# Reading a minibinder interface, one edit at a time

The target is a putative multicomponent oxygenase/reductase subunit for phenylacetic acid degradation, from Hoeflea; the sequence shown may be one domain of it.

Target sequence: MTTVSQSPTMSEGRDNGARNDVADFELARALEVASGVPDPEVPCVTVADLGILRSVTRDDAGLIVVRLTPTYSGCPAVIAIEMAVQSALLDADIEARIERVISPAWTTDWISEEGREKLRAYGIAPPVGSSGGRRAFFAEDVIACPRCGSAHTTKVSEFGSTACKAHYRCDDCAEPFDYFKCI

Starting minibinder, the first template: RRRRFRRFLRAFIRFAAKVKNREELEIALAVMRQRFERRASRREREVFRELIRRIIRRFRRRRR

This is the structural model for those sequences.
Amino acid sequence: MTTVSQSPTMSEGRDNGARNDVADFELARALEVASGVPDPEVPCVTVADLGILRSVTRDDAGLIVVRLTPTYSGCPAVIAIEMAVQSALLDADIEARIERVISPAWTTDWISEEGREKLRAYGIAPPVGSSGGRRAFFAEDVIACPRCGSAHTTKVSEFGSTACKAHYRCDDCAEPFDYFKCI
Amino acid sequence: RRRRFRRFLRAFIRFAAKVKNREELEIALAVMRQRFERRASRREREVFRELIRRIIRRFRRRRR
């Protein structure tokens, strides 16, 4: 709210029920804490960078609810993510519950540009061509080397350092790297 | 600190109830062990280990 929004003497304001939405200090702090949680499998990025963190709101009872969307259905790491967020909030003395949201499905469009740069700097190629689970195991997108940008890369193993990554090698600069897989 | 322990255990039990398969269970236990054993007293670690054994036994029975 950066424009004129208060009506100090108005008897019939348009915002008569939304007086302090942005003034909720604990809610804002919960958002900050949750946004800073590293992904347990790819700790160079946060759950906010990956677009896993969807919202932080209060429910009807006033309890803070943190909504997370896993990068694909059935990902077993989703439990680790939820527990990491719960743990960070507990460490900040914030009571909250974690809610898993599966619709709409996660998409690579939700990864922030900052998140993509962090992945590249860490030597992980960011996901390509993913949209609502579009990437299938037989899809053959070109995976660019995160160091030099070469499209001449070869999959060395379907499973890299974790199940959510594949192991690649750049044929031009000879650097090994992981590719952040979509489902 | 003891308030945090109780709150953390309650959260863990809720996450354990969500576990669908062995891979998710092992991930949850690893996360909990890492967090819990760094901060828990000796007695609290014993309580945690017994709870883990019970969760694993219950999970195995559901797979029969």

Every structure here is a computed model, and every statement about better or worse binding comes from computed scores, not from experiments.

## Mutant 1: A11G

Variant A11G on the binder; predicted affinity is strongly decreased relative to the template. A11 sits on helix 1, where its small methyl group rests against the target's Q86. Glycine has no side chain to make that contact, and the model no longer places the residue reliably. Glycine also tends to loosen a helix, which may contribute, but losing one small contact doesn't account for so large a drop. The template stays as it is.

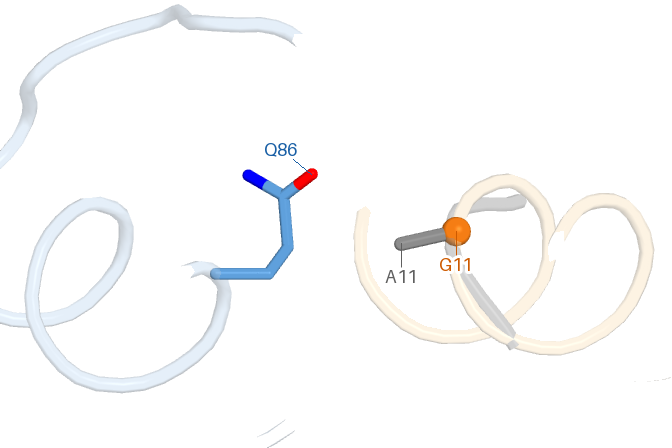
Close-up of A11G laid onto the earlier design's pose, with the old side chain gray, the new one orange and the target's Q86 blue. In every panel, a dashed line is a polar contact in that particular model; the text goes by what most predictions agree on, which may be fewer bonds.

## Mutant 2: R35L/R39H

If the binder is given R35L/R39H, it will likely bind the target worse. In the template, R35 on helix 2 hydrogen-bonds to the target's S87 and forms a salt bridge with its D91. R39, in the loop that follows, forms a second salt bridge with D91. Neither replacement settles into a dependable position. Leucine is uncharged and histidine is mostly neutral, so the likely cost is the lost charge pairing with D91. The two edits arrive together, so their shares can't be separated. Neither is kept.

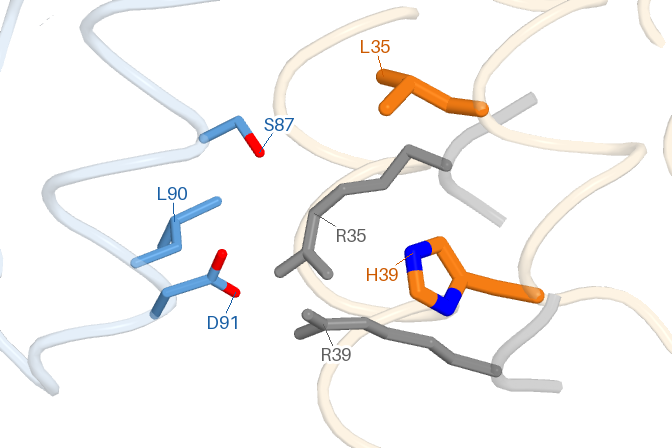
Close-up of R35L/R39H with the target's S87, L90 and D91.

## Mutant 3: E24D

E24D seems to diminish affinity greatly, according to the model. E24 lies on helix 2, and its side chain rests against the target's P76 and I79. Aspartate carries the same negative charge on a side chain one carbon shorter, and its placement is uncertain in the model. Since the charge is unchanged, the shorter reach is the likelier problem. The template keeps E24.

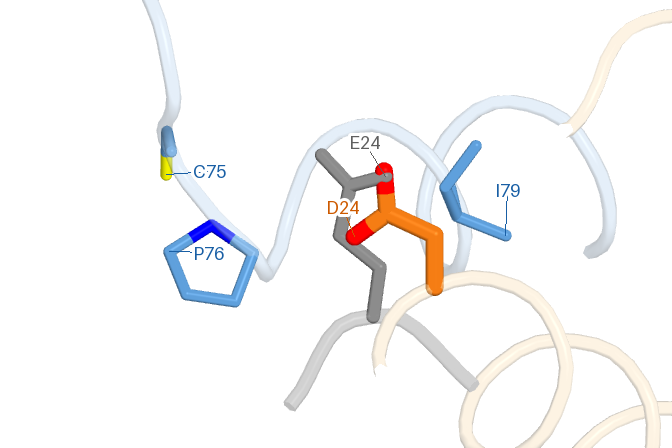
Close-up of E24D with the target's C75, P76 and I79.

## Mutant 4: F15I

Under the F15I variant, interaction with the target is predicted to be favoured. F15 is on helix 1, against the target's E82, M83, Q86 and I98. Isoleucine keeps E82, M83 and Q86, gives up I98 and adds I79. Around it, F8 now reaches D91, F12 reaches S87 and V19 reaches I79, while R39 loses its salt bridge with D91. A plausible reading is that a compact aliphatic side chain suits this patch better than a flat aromatic ring, while staying just as greasy. F15I is carried forward, and the template now has I15.

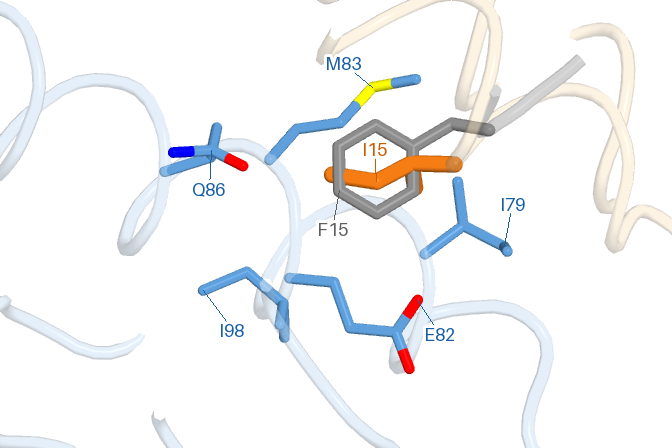
Close-up of F15I with the target's I79, E82, M83, Q86 and I98.

## Mutant 5: A11G/E50R

A11G/E50R: a much better binder, as modelled. Glycine returns at position 11, now on the template with I15, and makes only faint contact with the target's Q86 and A96. E50, on helix 3, has no steady contact with the target, and neither does R50. The gains are on helix 1: R7 now lies against E95, and F8 against D93 and I94. In exchange, R4 loses a hydrogen bond to the backbone of D91, F8 leaves D91 and I27 leaves P76.

Perhaps the small glycine lets helix 1 settle closer to the target's loop, but this is only an inference. A11G alone was predicted to hurt the starting design, and here both the background and the partner edit differ, so neither edit can claim the credit. Both are carried forward, and the template now has G11, I15 and R50.

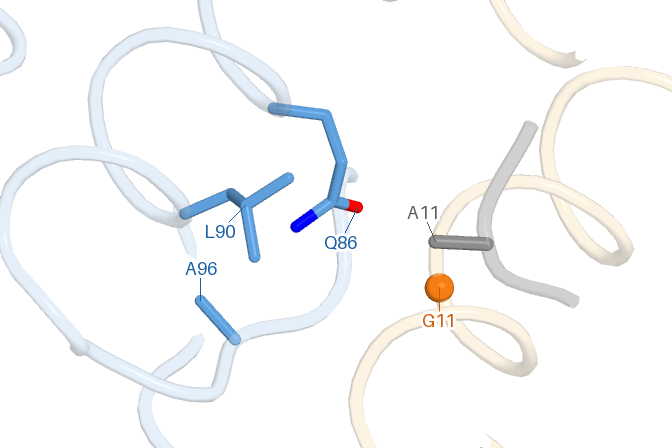
Close-up of A11G with the target's Q86, L90 and A96.

## Mutant 6: V31Y

Against the target, the V31Y variant is predicted to perform far worse than the template. V31 sits on helix 2 and touches the target's M83. Tyrosine still touches M83 and adds A84, and I27 regains P76. Yet F8, over on helix 1, loses D93, I94 and E95. The larger ring may be forcing the two helices to sit differently, so that a local gain is paid for elsewhere. The template keeps V31.

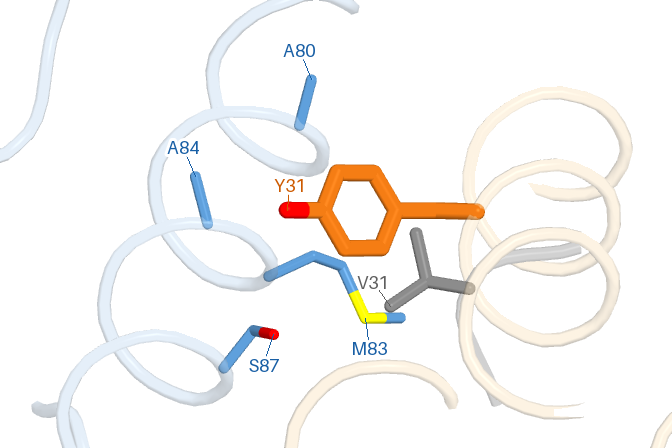
Close-up of V31Y with the target's A80, M83, A84 and S87.

## Mutant 7: R35Y

Variant R35Y on the binder; predicted affinity is strongly decreased relative to the template. R35 now lies along the target's S87 and L90 and holds a salt bridge with D91. Tyrosine stays near S87 and D91 and even hydrogen-bonds to D91, but it is neutral, so the salt bridge goes. R39 picks up a salt bridge with D91 and I27 regains P76, while R7 loses its salt bridge with E95 and F8 loses D93 and I94. The likely lesson is that a hydrogen bond is a poor substitute for a full positive charge here. The edit is dropped.

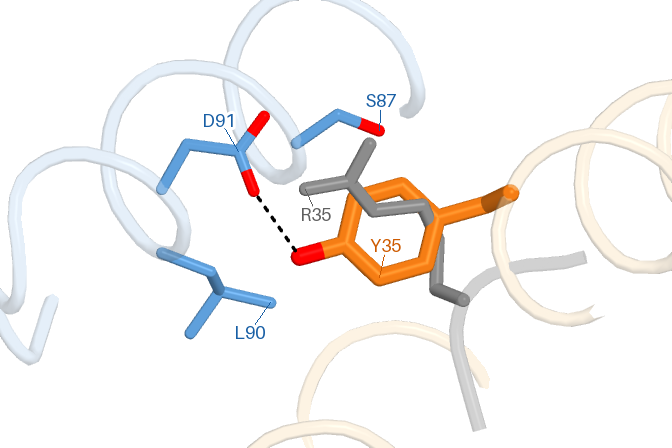
Close-up of R35Y with the target's S87, L90 and D91.

## Mutant 8: A16W

If the binder is given A16W, it will likely bind the target much worse. A16 is on helix 1 and only grazes the target's M83. Tryptophan makes a fuller contact with M83, but the charged network rearranges: R7 switches its salt bridge from E95 to D93, R4 loses its own with D93, and R39 gains one with D91. F8 also leaves D93, and I27 regains P76. Tryptophan is probably too bulky for a spot that holds alanine. The template keeps A16.

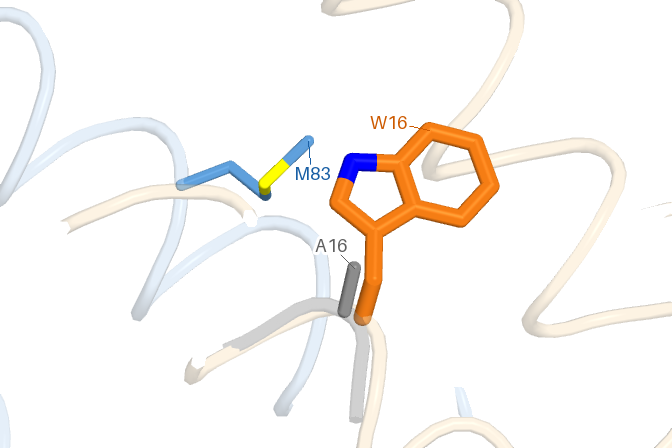
Close-up of A16W with the target's M83.

## Mutant 9: K18H/E24A

K18H/E24A seems to diminish affinity greatly, again by prediction. K18, near the end of helix 1, forms a salt bridge with the target's E82, and its side chain hydrogen-bonds to the backbone of I98. It also lies along R100, a neighbour of like charge. E24 on helix 2 touches I79. Neither new side chain is placed with confidence. Histidine is mostly neutral and alanine is short and uncharged, so both edits plausibly remove something useful, though the pair can't say which matters more. The template is unchanged.

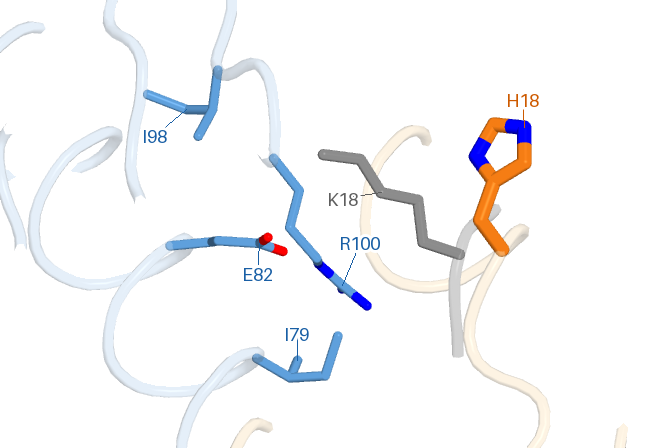
Close-up of K18H with the target's I79, E82, I98 and R100.

## Mutant 10: V19M/R35P

Under the V19M/R35P variant, interaction with the target is predicted to be strongly disfavoured. V19 is in the loop after helix 1 and touches the target's I79, a contact that methionine keeps. P35 has no steady contact at all, so the links to S87, L90 and D91 vanish. Elsewhere, R4 trades its salt bridge with D93 for contact with L90, R7 gains a salt bridge with D93, I27 regains P76, and F8 loses D93 and I94. Proline has no charge and fits poorly within a helix, which makes it the likelier culprit, but the pairing leaves that unproven. Neither edit is kept.

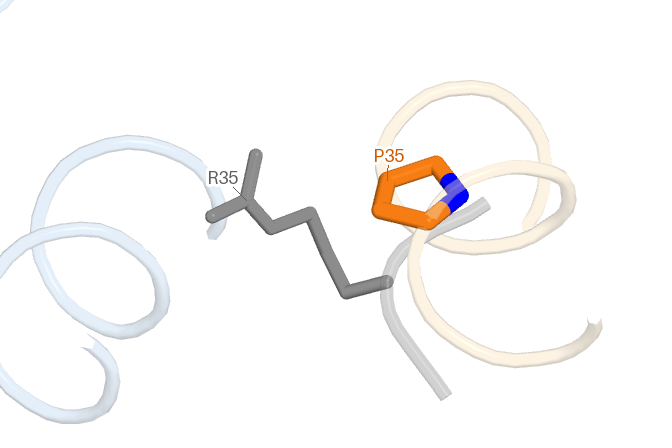
Close-up of R35P, with the old binder laid onto the new pose and no target residue near enough to be drawn.

## Mutant 11: R7N/I15F

R7N/I15F: a much worse binder, as modelled. R7 on helix 1 lies against the target's E95 and forms a salt bridge with it. I15 nestles among I79, E82, M83, Q86 and I98. The model gives no trustworthy position for either replacement. Asparagine is neutral and can't form that salt bridge, while phenylalanine restores the ring that F15I removed. Both changes could contribute, and the result doesn't divide the blame. The template keeps R7 and I15.

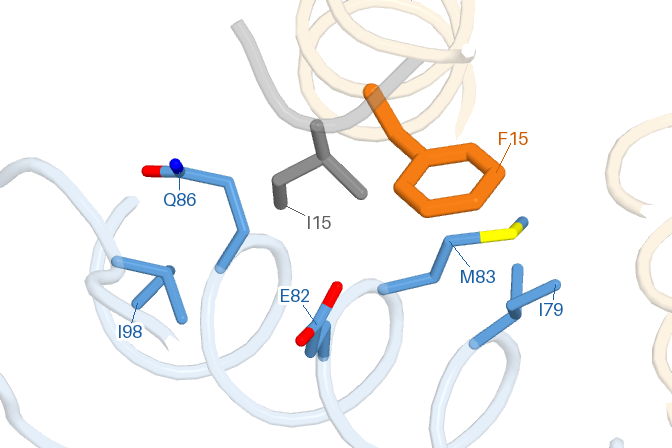
Close-up of I15F with the target's I79, E82, M83, Q86 and I98.

## Mutant 12: K18E

Against the target, the K18E variant is predicted to perform far worse than the template. This edit stands alone, so position 18 can be read directly. The lysine's salt bridge with E82, its hydrogen bond to the backbone of I98 and its contact with R100 all go, and E18 has no steady contact in their place. F8 also loses I94 and E95, while I27 regains P76. A negative side chain beside the target's E82 should be repelled, and the nearby R100 evidently doesn't make up for it in the model. K18 stays.

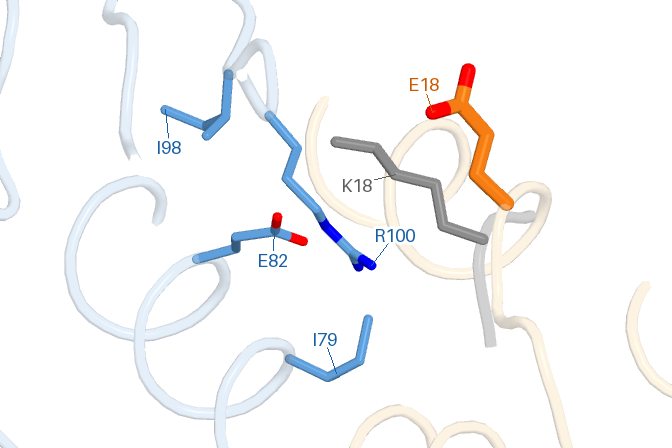
Close-up of K18E with the target's I79, E82, I98 and R100.

## Mutant 13: V19F

Variant V19F on the binder; predicted affinity is strongly decreased relative to the template. Phenylalanine leaves the target's I79 and lies against M83 instead, and the whole pose shifts. R7 loses E95 and pairs with D93, R4 loses its salt bridge with D93, I27 regains P76 and A28 meets M83. The ring is probably too large for the space that valine fills. The template keeps V19.

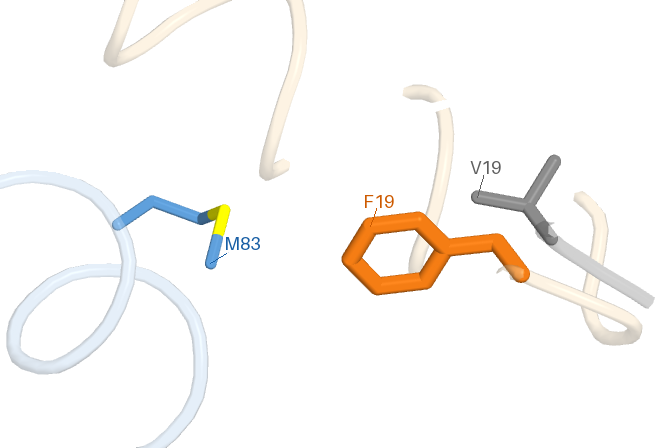
Close-up of V19F, with the old binder laid onto the new pose, and the target's M83.

## Mutant 14: R10Y

If the binder is given R10Y, it will likely bind the target no differently. R10 is on helix 1 and has only a marginal contact with the target's E95; Y10 has no steady contact. With so little at stake in the first place, there is probably little to lose. The edit is not carried forward, so the template keeps R10.

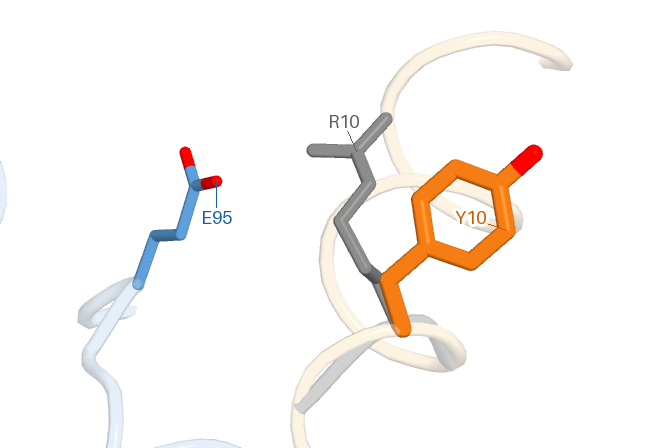
Close-up of R10Y with the target's E95.

## Mutant 15: I15V/V19W

I15V/V19W seems to diminish affinity greatly, in the model's estimate. Valine is only slightly smaller than isoleucine, whereas tryptophan is far larger than valine. Both template residues touch the target's I79, and I15 also covers E82, M83, Q86 and I98; neither replacement has a reliable placement. The bulk at position 19 is the more obvious suspect, but the two edits aren't isolated from each other. The template stands.

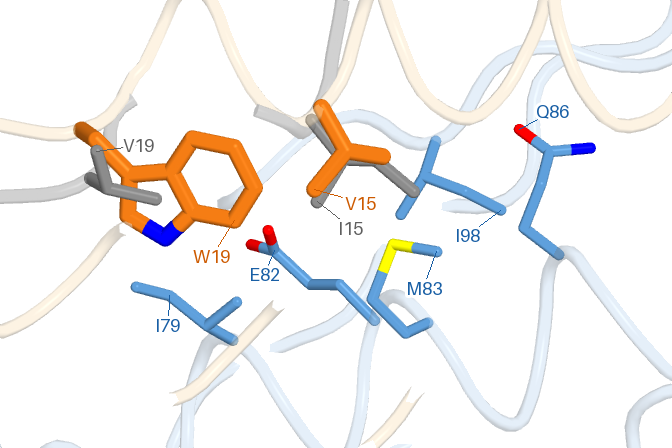
Close-up of I15V/V19W with the target's I79, E82, M83, Q86 and I98.

## Mutant 16: V19Y

Under the V19Y variant, interaction with the target is predicted to be strongly disfavoured. Here the loop position is tested alone, with a ring that also carries a polar hydroxyl. The valine's contact with the target's I79 is not dependably replaced. As with phenylalanine, size is the simplest explanation. V19 remains.

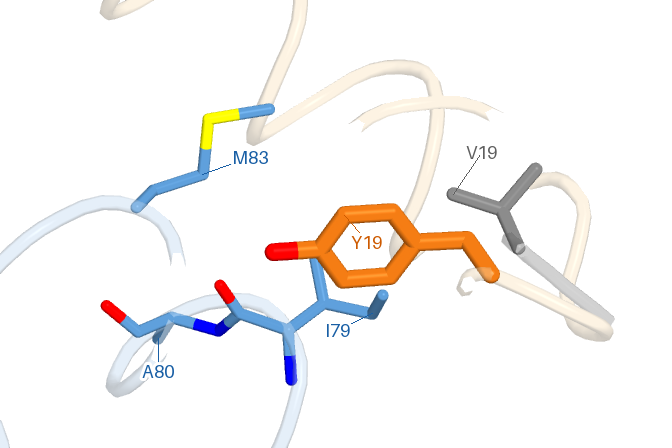
Close-up of V19Y, laid onto the earlier design's pose, with the target's I79, A80 and M83.

## Mutant 17: A28K

A28K: a much worse binder, as modelled. A28 is on helix 2, in light contact with the target's I79 and M83. Lysine is long and charged, and the model can't place it with confidence. Setting a charge against two greasy residues is probably unfavourable. The template keeps A28.

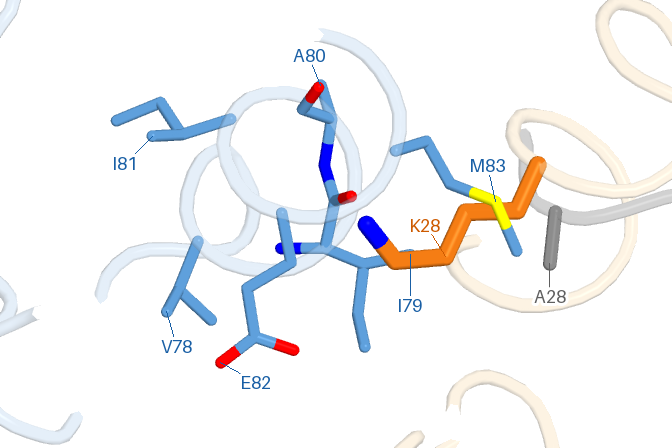
Close-up of A28K, laid onto the earlier design's pose, with the target's V78, I79, A80, I81, E82 and M83.

## The best design

The best design overall is the template set by A11G/E50R on top of F15I. It differs from the start at three positions, G11, I15 and R50, and is predicted to bind far better than the starting design.

Final sequence: RRRRFRRFLRGFIRIAAKVKNREELEIALAVMRQRFERRASRREREVFRRLIRRIIRRFRRRRR

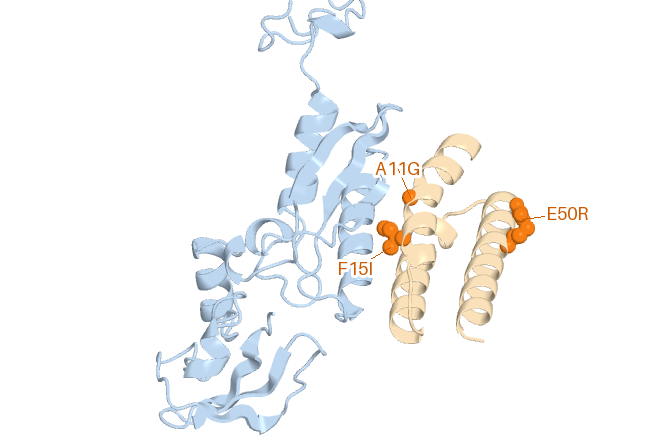
The whole final complex, with the target pale blue, the binder pale orange and the side chains that differ from the start shown as orange spheres.

## What this target wants from a binder

The predictions favor a two-helix face that is greasy in the middle and positively charged where the target is acidic. At the center, the target's I79, M83 and neighbouring residues meet binder positions 15, 19 and 31. Position 15 favors isoleucine over phenylalanine; valine was tried only alongside V19W, so it remains open. Position 19 favors valine: phenylalanine and tyrosine each fare much worse alone, while methionine and tryptophan were tested only in pairs. V31 is likewise preferred to tyrosine.

Charge matters around this core. R35 faces the target's D91, and every replacement tried there did worse, with R35Y the clean test. K18 answers E82, and K18E shows the cost of reversing its charge. R4 and R7 pair with D93 and E95, though R7 was changed only in company and R4 never. On helix 2, E24 appears to need its full length, since even aspartate is predicted to be much worse.

Small residues deserve respect too. A16 and A28 touch the target only lightly, yet tryptophan at 16 and lysine at 28 are both predicted to be costly. Position 11 depends on context: glycine looks harmful in the starting design but belongs to the best one, where its effect can't be separated from that of E50R. Position 10 seems tolerant. F8 and F12 cover much of the target's surface around L90 but were never varied, so their importance is inferred from contacts alone.

The predictions therefore favor keeping the arginines and lysine opposite acidic residues, filling the center with compact aliphatic side chains, and avoiding large rings at positions 16, 19 and 31. They also advise checking distant contacts after any edit, because several mutants here gain a contact locally and still score much worse overall.